# Mutating a nanobody against a TonB C-terminal domain-containing protein

The target was a TonB C-terminal domain-containing protein from Sphingomonadales.

Target sequence: MPRTSQSPAAEAPQAYGPAFTPAPGDTPQIAGSGPNGEPLYAARWYRRPYDDELAGYLSTAQGPGWGLIDCRTAPDFRVEDCVVVGESPRGSGLGKAVQAAAWQFKVRPPQRGGRPMVGEWVRIRIDYQLRPRANRFEG

Starting nanobody, numbered sequentially: QVQLQESGGGLVQAGGSLRLSCAVSGITVSDNFVYWYRQAPGKQRELVAIIADNGRTHYADSAKGRFTISRDNTKNTVYLQMDNLKPEDTAVYYCNAPVNGRLYWGQGTQVTVSS

The predicted pose of the binder on its target:
Amino acid sequence: MPRTSQSPAAEAPQAYGPAFTPAPGDTPQIAGSGPNGEPLYAARWYRRPYDDELAGYLSTAQGPGWGLIDCRTAPDFRVEDCVVVGESPRGSGLGKAVQAAAWQFKVRPPQRGGRPMVGEWVRIRIDYQLRPRANRFEG
Amino acid sequence: QVQLQESGGGLVQAGGSLRLSCAVSGITVSDNFVYWYRQAPGKQRELVAIIADNGRTHYADSAKGRFTISRDNTKNTVYLQMDNLKPEDTAVYYCNAPVNGRLYWGQGTQVTVSS
Repeated sequence: MPRTSQSPAAEAPQAYGPAFTPAPGDTPQIAGSGPNGEPLYAARWYRRPYDDELAGYLSTAQGPGWGLIDCRTAPDFRVEDCVVVGESPRGSGLGKAVQAAAWQFKVRPPQRGGRPMVGEWVRIRIDYQLRPRANRFEG
Repeated sequence: QVQLQESGGGLVQAGGSLRLSCAVSGITVSDNFVYWYRQAPGKQRELVAIIADNGRTHYADSAKGRFTISRDNTKNTVYLQMDNLKPEDTAVYYCNAPVNGRLYWGQGTQVTVSS
């Protein structure tokens, strides 16, 4: 059963890029860039995808593991133009599966100066774990 | 422009079979995920089957053992073979593809299974 988990697979850096001094409410840039050198931000969920929205997609890949995509934010909390930027295990297909599921994602656009910056690029990570035993708890 | 066109629906008696086709243009089926969903009157849309770009498949529990999703890459077409049909399978069946974070749907094809 896939989950959007806080477990130890959080691999994407959260460091500010070399761009500007952010205000306290601003979404920080992260290391890396979008496909054409655009500033890149960590994704913030408007609504986390439900497990049943992901399970069919992730089950087509050779998990467990994670997929990592970069997407352009779009109106109504959507993302577009997603590209696969990583996966583990390599060759698993998890990146493509996450990319295929991304039409269901609801992601807040990055903010700067209190304004949403629709059109800016975000990095999204989805962790896939096999269905845990009944005594495992996700809070 | 991505377009999906379903065909092959109709009226069939319980225990019978139908094959649905989804002709796809604007994308290559072997580079993308393609799904079948269905919606019965007054019910929520439900997933039936997925074929991933790598050819691996997934089936909802209601479809396992009776339905088979497949594709013909030379015709850029995805199929849903439906065997041992039951009245509960009566629905409009939609072929779907997610492209660039957007989901494209076909117009749907009606499947009606009589007892």

All structures and effects described here were computed, and none was confirmed by experiment.

## CDR1 and CDR2 against the target helices

The first variant changed binder Ala52 to Val and scored far below the starting design, which remained the reference (the best design so far). In CDR2, Ala52 had rested against target Thr60, whereas valine gave no reliable binding pose. A branched side chain may have been hard to accommodate there.

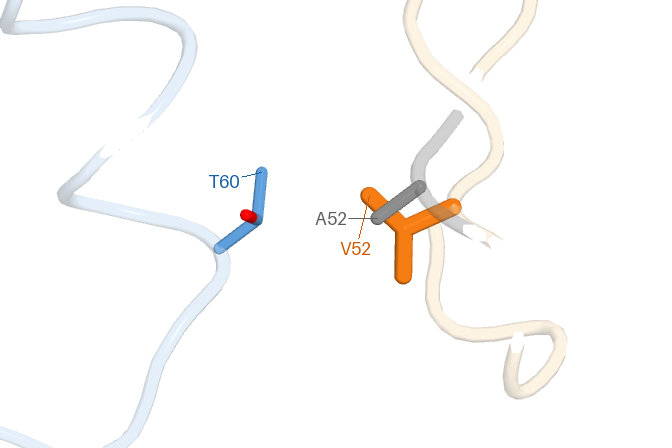
Ala52 to Val beside target Thr60, with the old side chain gray, the new one orange and the target blue. These views use one predicted model apiece and draw its polar contacts as dashes; the discussion ignores those that don't recur across predictions.

Predicted affinity fell sharply on mutating binder Phe33 to Ala. This CDR1 ring had lain against target Tyr57, Thr60, Lys96, Ala97 and Ala100, bridging two helical stretches. A methyl group presumably could not fill that space, and the complex could no longer be modelled with confidence.

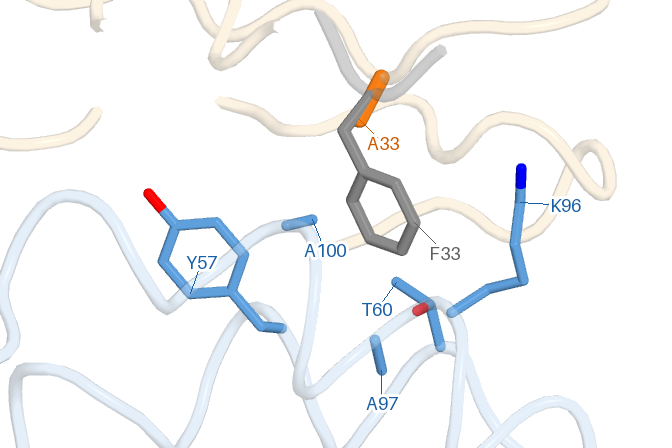
Phe33 to Ala, laid onto the earlier pose near target Tyr57, Lys96 and Ala100.

Binder Tyr35 to Trp was predicted to be helpful and became the reference. Tyrosine had touched target Tyr57 and hydrogen-bonded to it and to the backbone of target Ala100. Tryptophan gave up those bonds but packed against target Tyr57, Ala100 and Trp103, so broader nonpolar contact probably outweighed the loss.

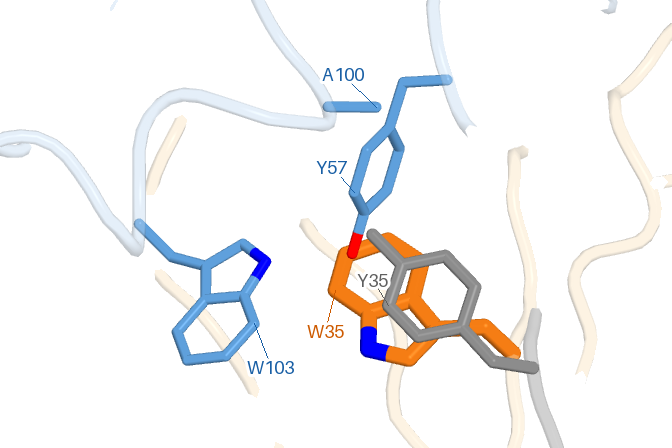
Tyr35 to Trp with target Tyr57, Ala100 and Trp103.

Changing binder Phe33 to Tyr left predicted affinity about level, and the reference kept phenylalanine. The ring retained its neighbours and added a hydrogen bond to target Thr60. That bond may only have repaid the cost of taking a hydroxyl out of water.

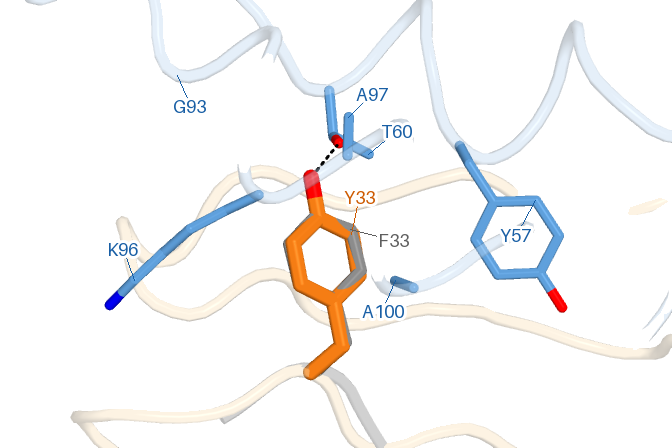
Phe33 to Tyr among target Tyr57, Thr60, Lys96 and Ala100.

With binder Phe33 to Met, the variant scored below the reference. Of the ring's partners, methionine reached only target Tyr57 and Ala100. The pose shifted too: binder Trp35 traded target Trp103 for Gly56, and binder Ile50 traded target Tyr57 for Thr60. A flexible chain apparently could not hold the same arrangement as a flat ring.

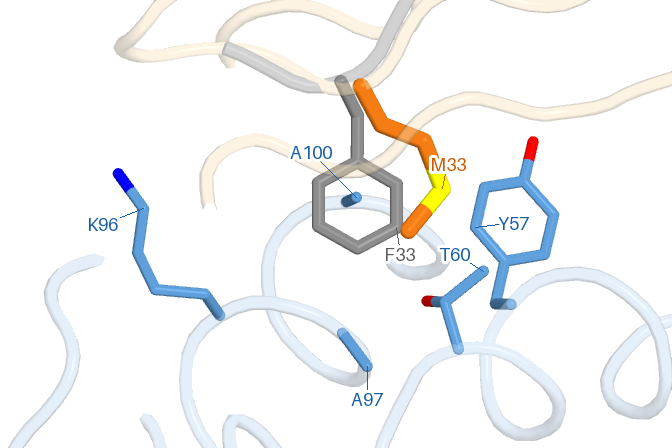
Phe33 to Met with target Tyr57, Thr60, Lys96 and Ala100.

## CDR3 and the helical patch

Binder Leu103 to Gln was predicted to be very harmful. The CDR3 leucine had leaned on target Trp103, which glutamine only grazed. That indole likely needed a hydrophobic partner, a role poorly served by a polar amide.

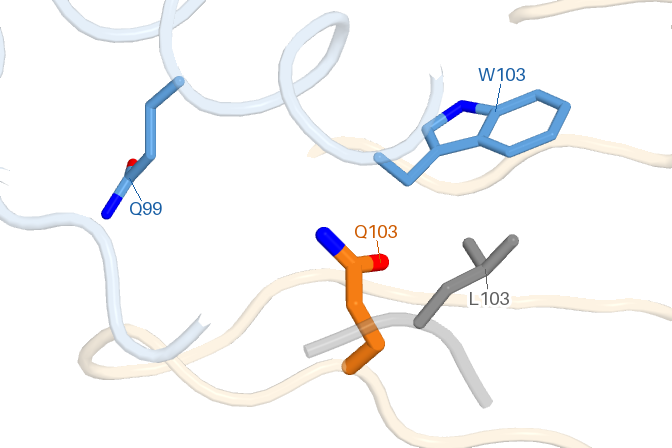
Leu103 to Gln near target Gln99 and Trp103.

Mutating binder Phe33 to Asp sent predicted affinity steeply down, and no dependable pose emerged. The mutation removed the ring and put a charge in largely nonpolar surroundings, for which nearby target Lys96 evidently did not compensate.

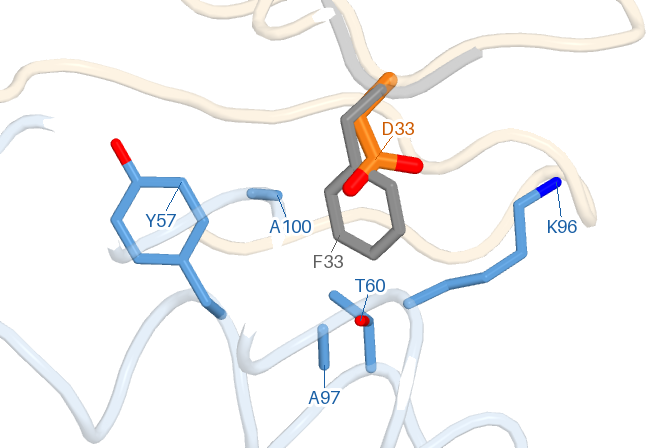
Phe33 to Asp, overlaid on the earlier pose with target Tyr57, Lys96 and Ala100.

Predicted affinity rose with binder Asn100 to Gly, which joined Trp35 in the reference. Asparagine had made a backbone-to-backbone hydrogen bond with Asp81 in a target loop. Glycine kept it and also bonded to the backbone of target Cys82, perhaps because its greater conformational freedom let the two main chains align.

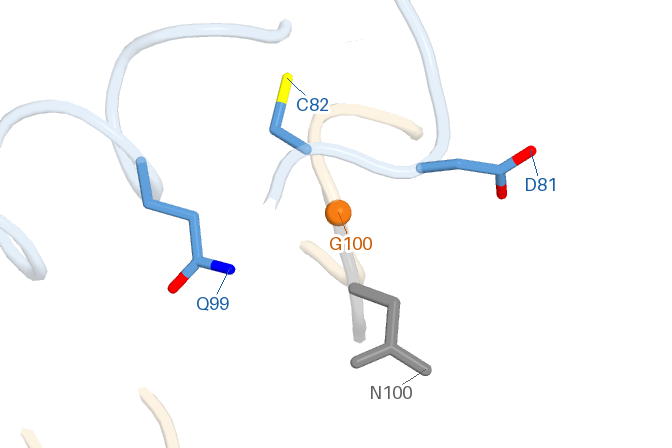
Asn100 to Gly beside target Asp81, Cys82 and Gln99.

## Around target Tyr57 and Lys96

A variant combining binder Phe33 to Leu, Ile50 to Arg and Gly100 to Leu scored far below the reference. Ile50 had covered target Gly56 and Tyr57, an awkward place for a long, charged side chain. However, the aromatic ring and the backbone-pairing glycine went too, and with no trustworthy pose, the contacts could not apportion the damage.

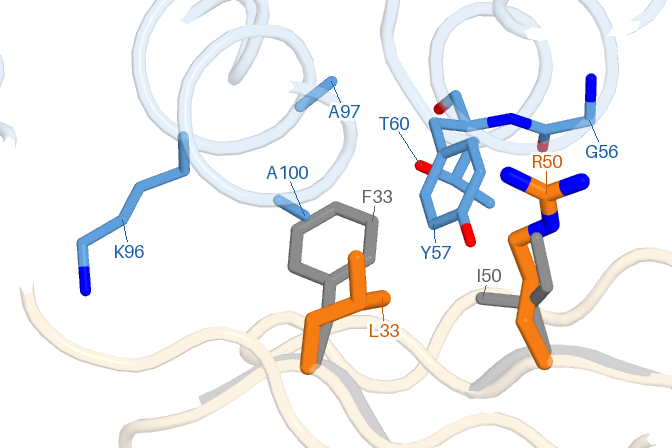
Phe33 to Leu and Ile50 to Arg, placed on the earlier pose near target Gly56, Tyr57 and Thr60.

Together, binder Phe33 to Leu, Asp53 to Lys and Gly101 to Phe were predicted to be strongly harmful. Asp53 had formed a salt bridge with target Lys96, so lysine may have turned attraction into repulsion. Binder Gly101 had only brushed the target around Cys82 and Gln99. The pose was again too uncertain to interpret.

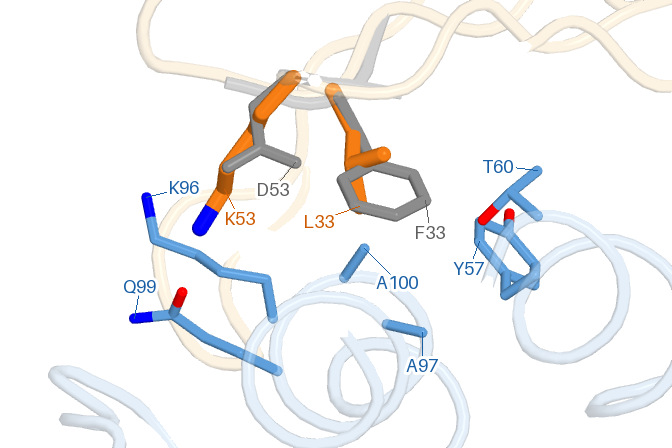
Phe33 to Leu and Asp53 to Lys, set on the earlier pose with target Tyr57, Lys96 and Gln99.

Predicted affinity fell a long way with binder Phe33 to Leu, Asp53 to Trp and Asn54 to Ser, and the nanobody could not be placed reliably. Tryptophan could not supply the salt bridge to target Lys96, while Asn54 had little to lose, having hardly reached target Thr60.

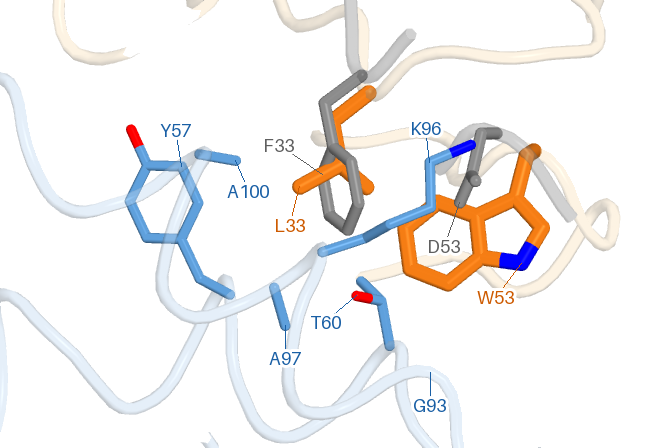
Phe33 to Leu and Asp53 to Trp near target Thr60, Gly93 and Lys96.

On its own, binder Phe33 to Leu scored far below the reference. Leucine still met target Lys96 and Ala100 but lost Tyr57, Thr60 and Ala97, suggesting that ring shape mattered beyond hydrophobicity. This mutation could by itself account for the three preceding results, so they said little about its companions.

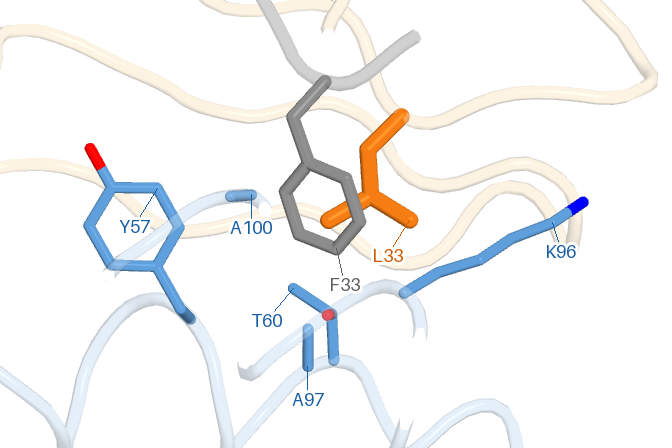
Phe33 to Leu among target Tyr57, Thr60, Lys96, Ala97 and Ala100.

## Target Gly56, Trp103 and the Glu80 strand

Combining binder Trp35 to Gly, His58 to Tyr and Leu103 to Ile raised predicted affinity greatly, and all three entered the reference. Trp35 had been touching target Tyr57 and Trp103, while glycine made no lasting contact. Binder Tyr58 stayed on target Gly56 without histidine's hydrogen bond to target Ser59, and binder Ile103 stayed on target Trp103.

Elsewhere, binder framework Tyr37 gained a hydrogen bond to target Tyr57, and binder Pro98 and Arg102 settled against target Trp103 and Glu80, respectively. Binder Asp31 lost a backbone hydrogen bond to target Lys96, and binder Arg45 left target Trp103. Removing the bulky tryptophan may have allowed the surfaces to fit differently, but no mutation could be credited individually.

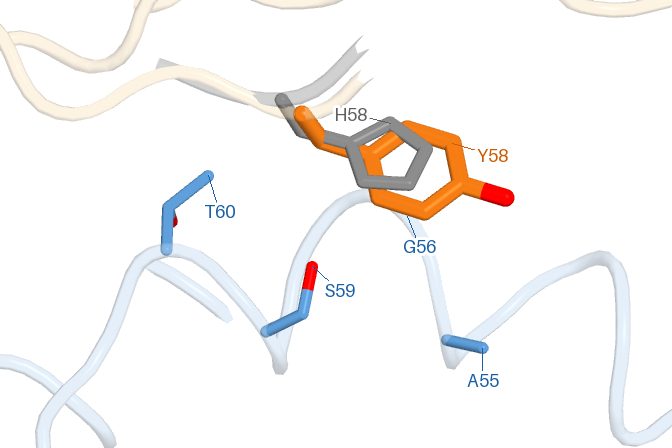
His58 to Tyr with target Ala55, Gly56, Ser59 and Thr60.

Binder Arg102 to Met was predicted to be harmless but no improvement, so arginine stayed. Methionine still lay against target Glu80 without the salt bridge, which implied that the charge pair added little.

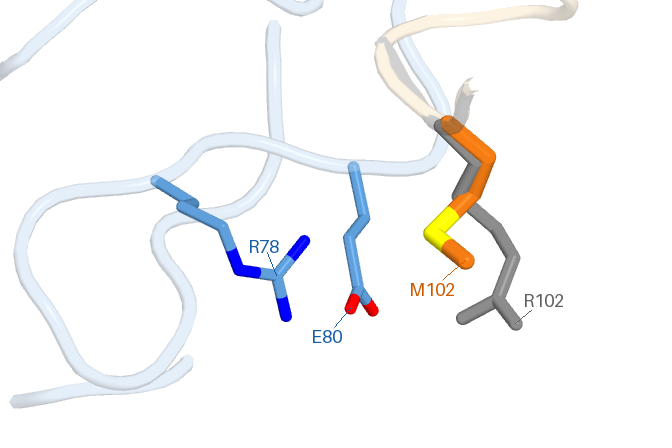
Arg102 to Met beside target Arg78 and Glu80.

The variant carrying binder Thr57 to Asn, Tyr58 to Leu and Gly101 to Phe scored far below the reference. Asn57 lost a marginal contact with target Thr60, and Leu58 remained on target Gly56. Phe101 packed against target Asp81 and bonded to its backbone, while binder Gly100 lost its own bond there and binder Arg102 left target Glu80. New contacts from binder Tyr37 and Asn54 did not rescue it. The added bulk may have distorted CDR3, although losing the ring at binder position 58 could also have mattered.

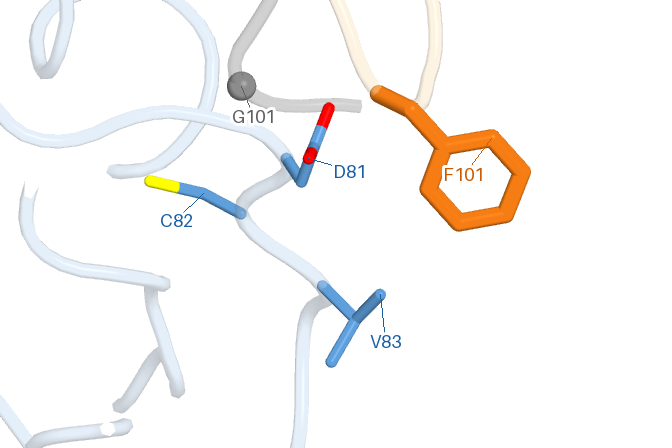
Gly101 to Phe near target Asp81, Cys82 and Val83, with the old binder laid onto the new pose.

## CDR2 at target Thr60

Predicted affinity fell with binder Ala52 to Tyr. Tyrosine kept the contact with target Thr60, added packing against Tyr57 and hydrogen-bonded to the target backbone at Gly56 and Tyr57. Binder Pro98 also reached target Tyr57. These gains did not explain the decline, and neither did size alone, since the smaller valine had cost more in the starting design.

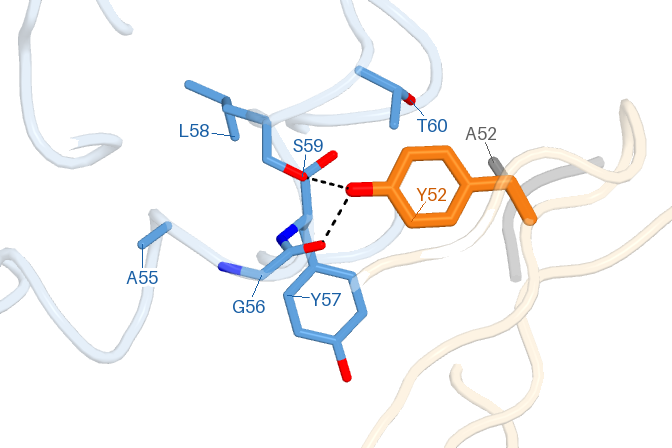
Ala52 to Tyr with target Gly56, Tyr57 and Thr60.

## The interface as a whole

The best design carried Tyr35 to Gly, His58 to Tyr, Asn100 to Gly and Leu103 to Ile. It scored far above the start, with a confidently predicted interface.

Final nanobody: QVQLQESGGGLVQAGGSLRLSCAVSGITVSDNFVGWYRQAPGKQRELVAIIADNGRTYYADSAKGRFTISRDNTKNTVYLQMDNLKPEDTAVYYCNAPVGGRIYWGQGTQVTVSS

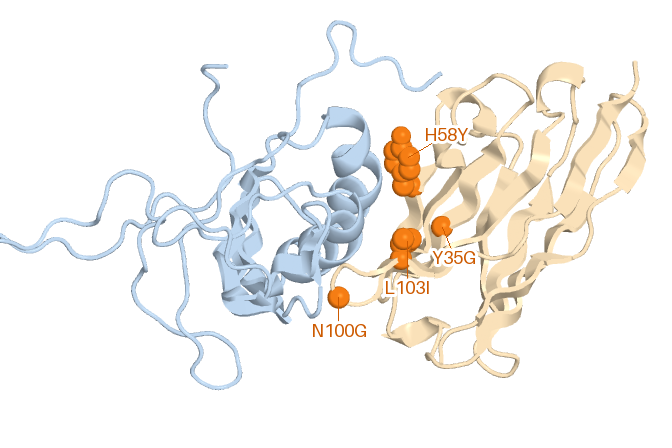
The final complex, with the target pale blue, the binder pale orange and side chains that differ from the start as orange spheres.

The predictions favored an aromatic ring, Phe or Tyr, at binder position 33, spanning target Tyr57 and the Lys96 to Ala100 stretch. They preferred alanine at binder position 52 against target Thr60, glycine at binder position 100 for backbone pairing with target Asp81 and Cys82, and Leu or Ile at binder position 103. Binder Pro98 and Trp105 joined that last residue around target Trp103.

At binder position 35, tryptophan helped as a single mutation, yet the best combination had glycine, alongside Tyr58 and Ile103, with binder Tyr37 bonding to target Tyr57. Binder Ile50, Asp53 and Arg56 also contacted the target but were never tested alone, while the charge at binder position 102 appeared dispensable.

The predictions argued against nonaromatic residues at binder position 33, Val or Tyr at 52, Gln at 103 and, less certainly, bulk at 101. Extra hydrogen bonds were no guarantee of higher predicted affinity.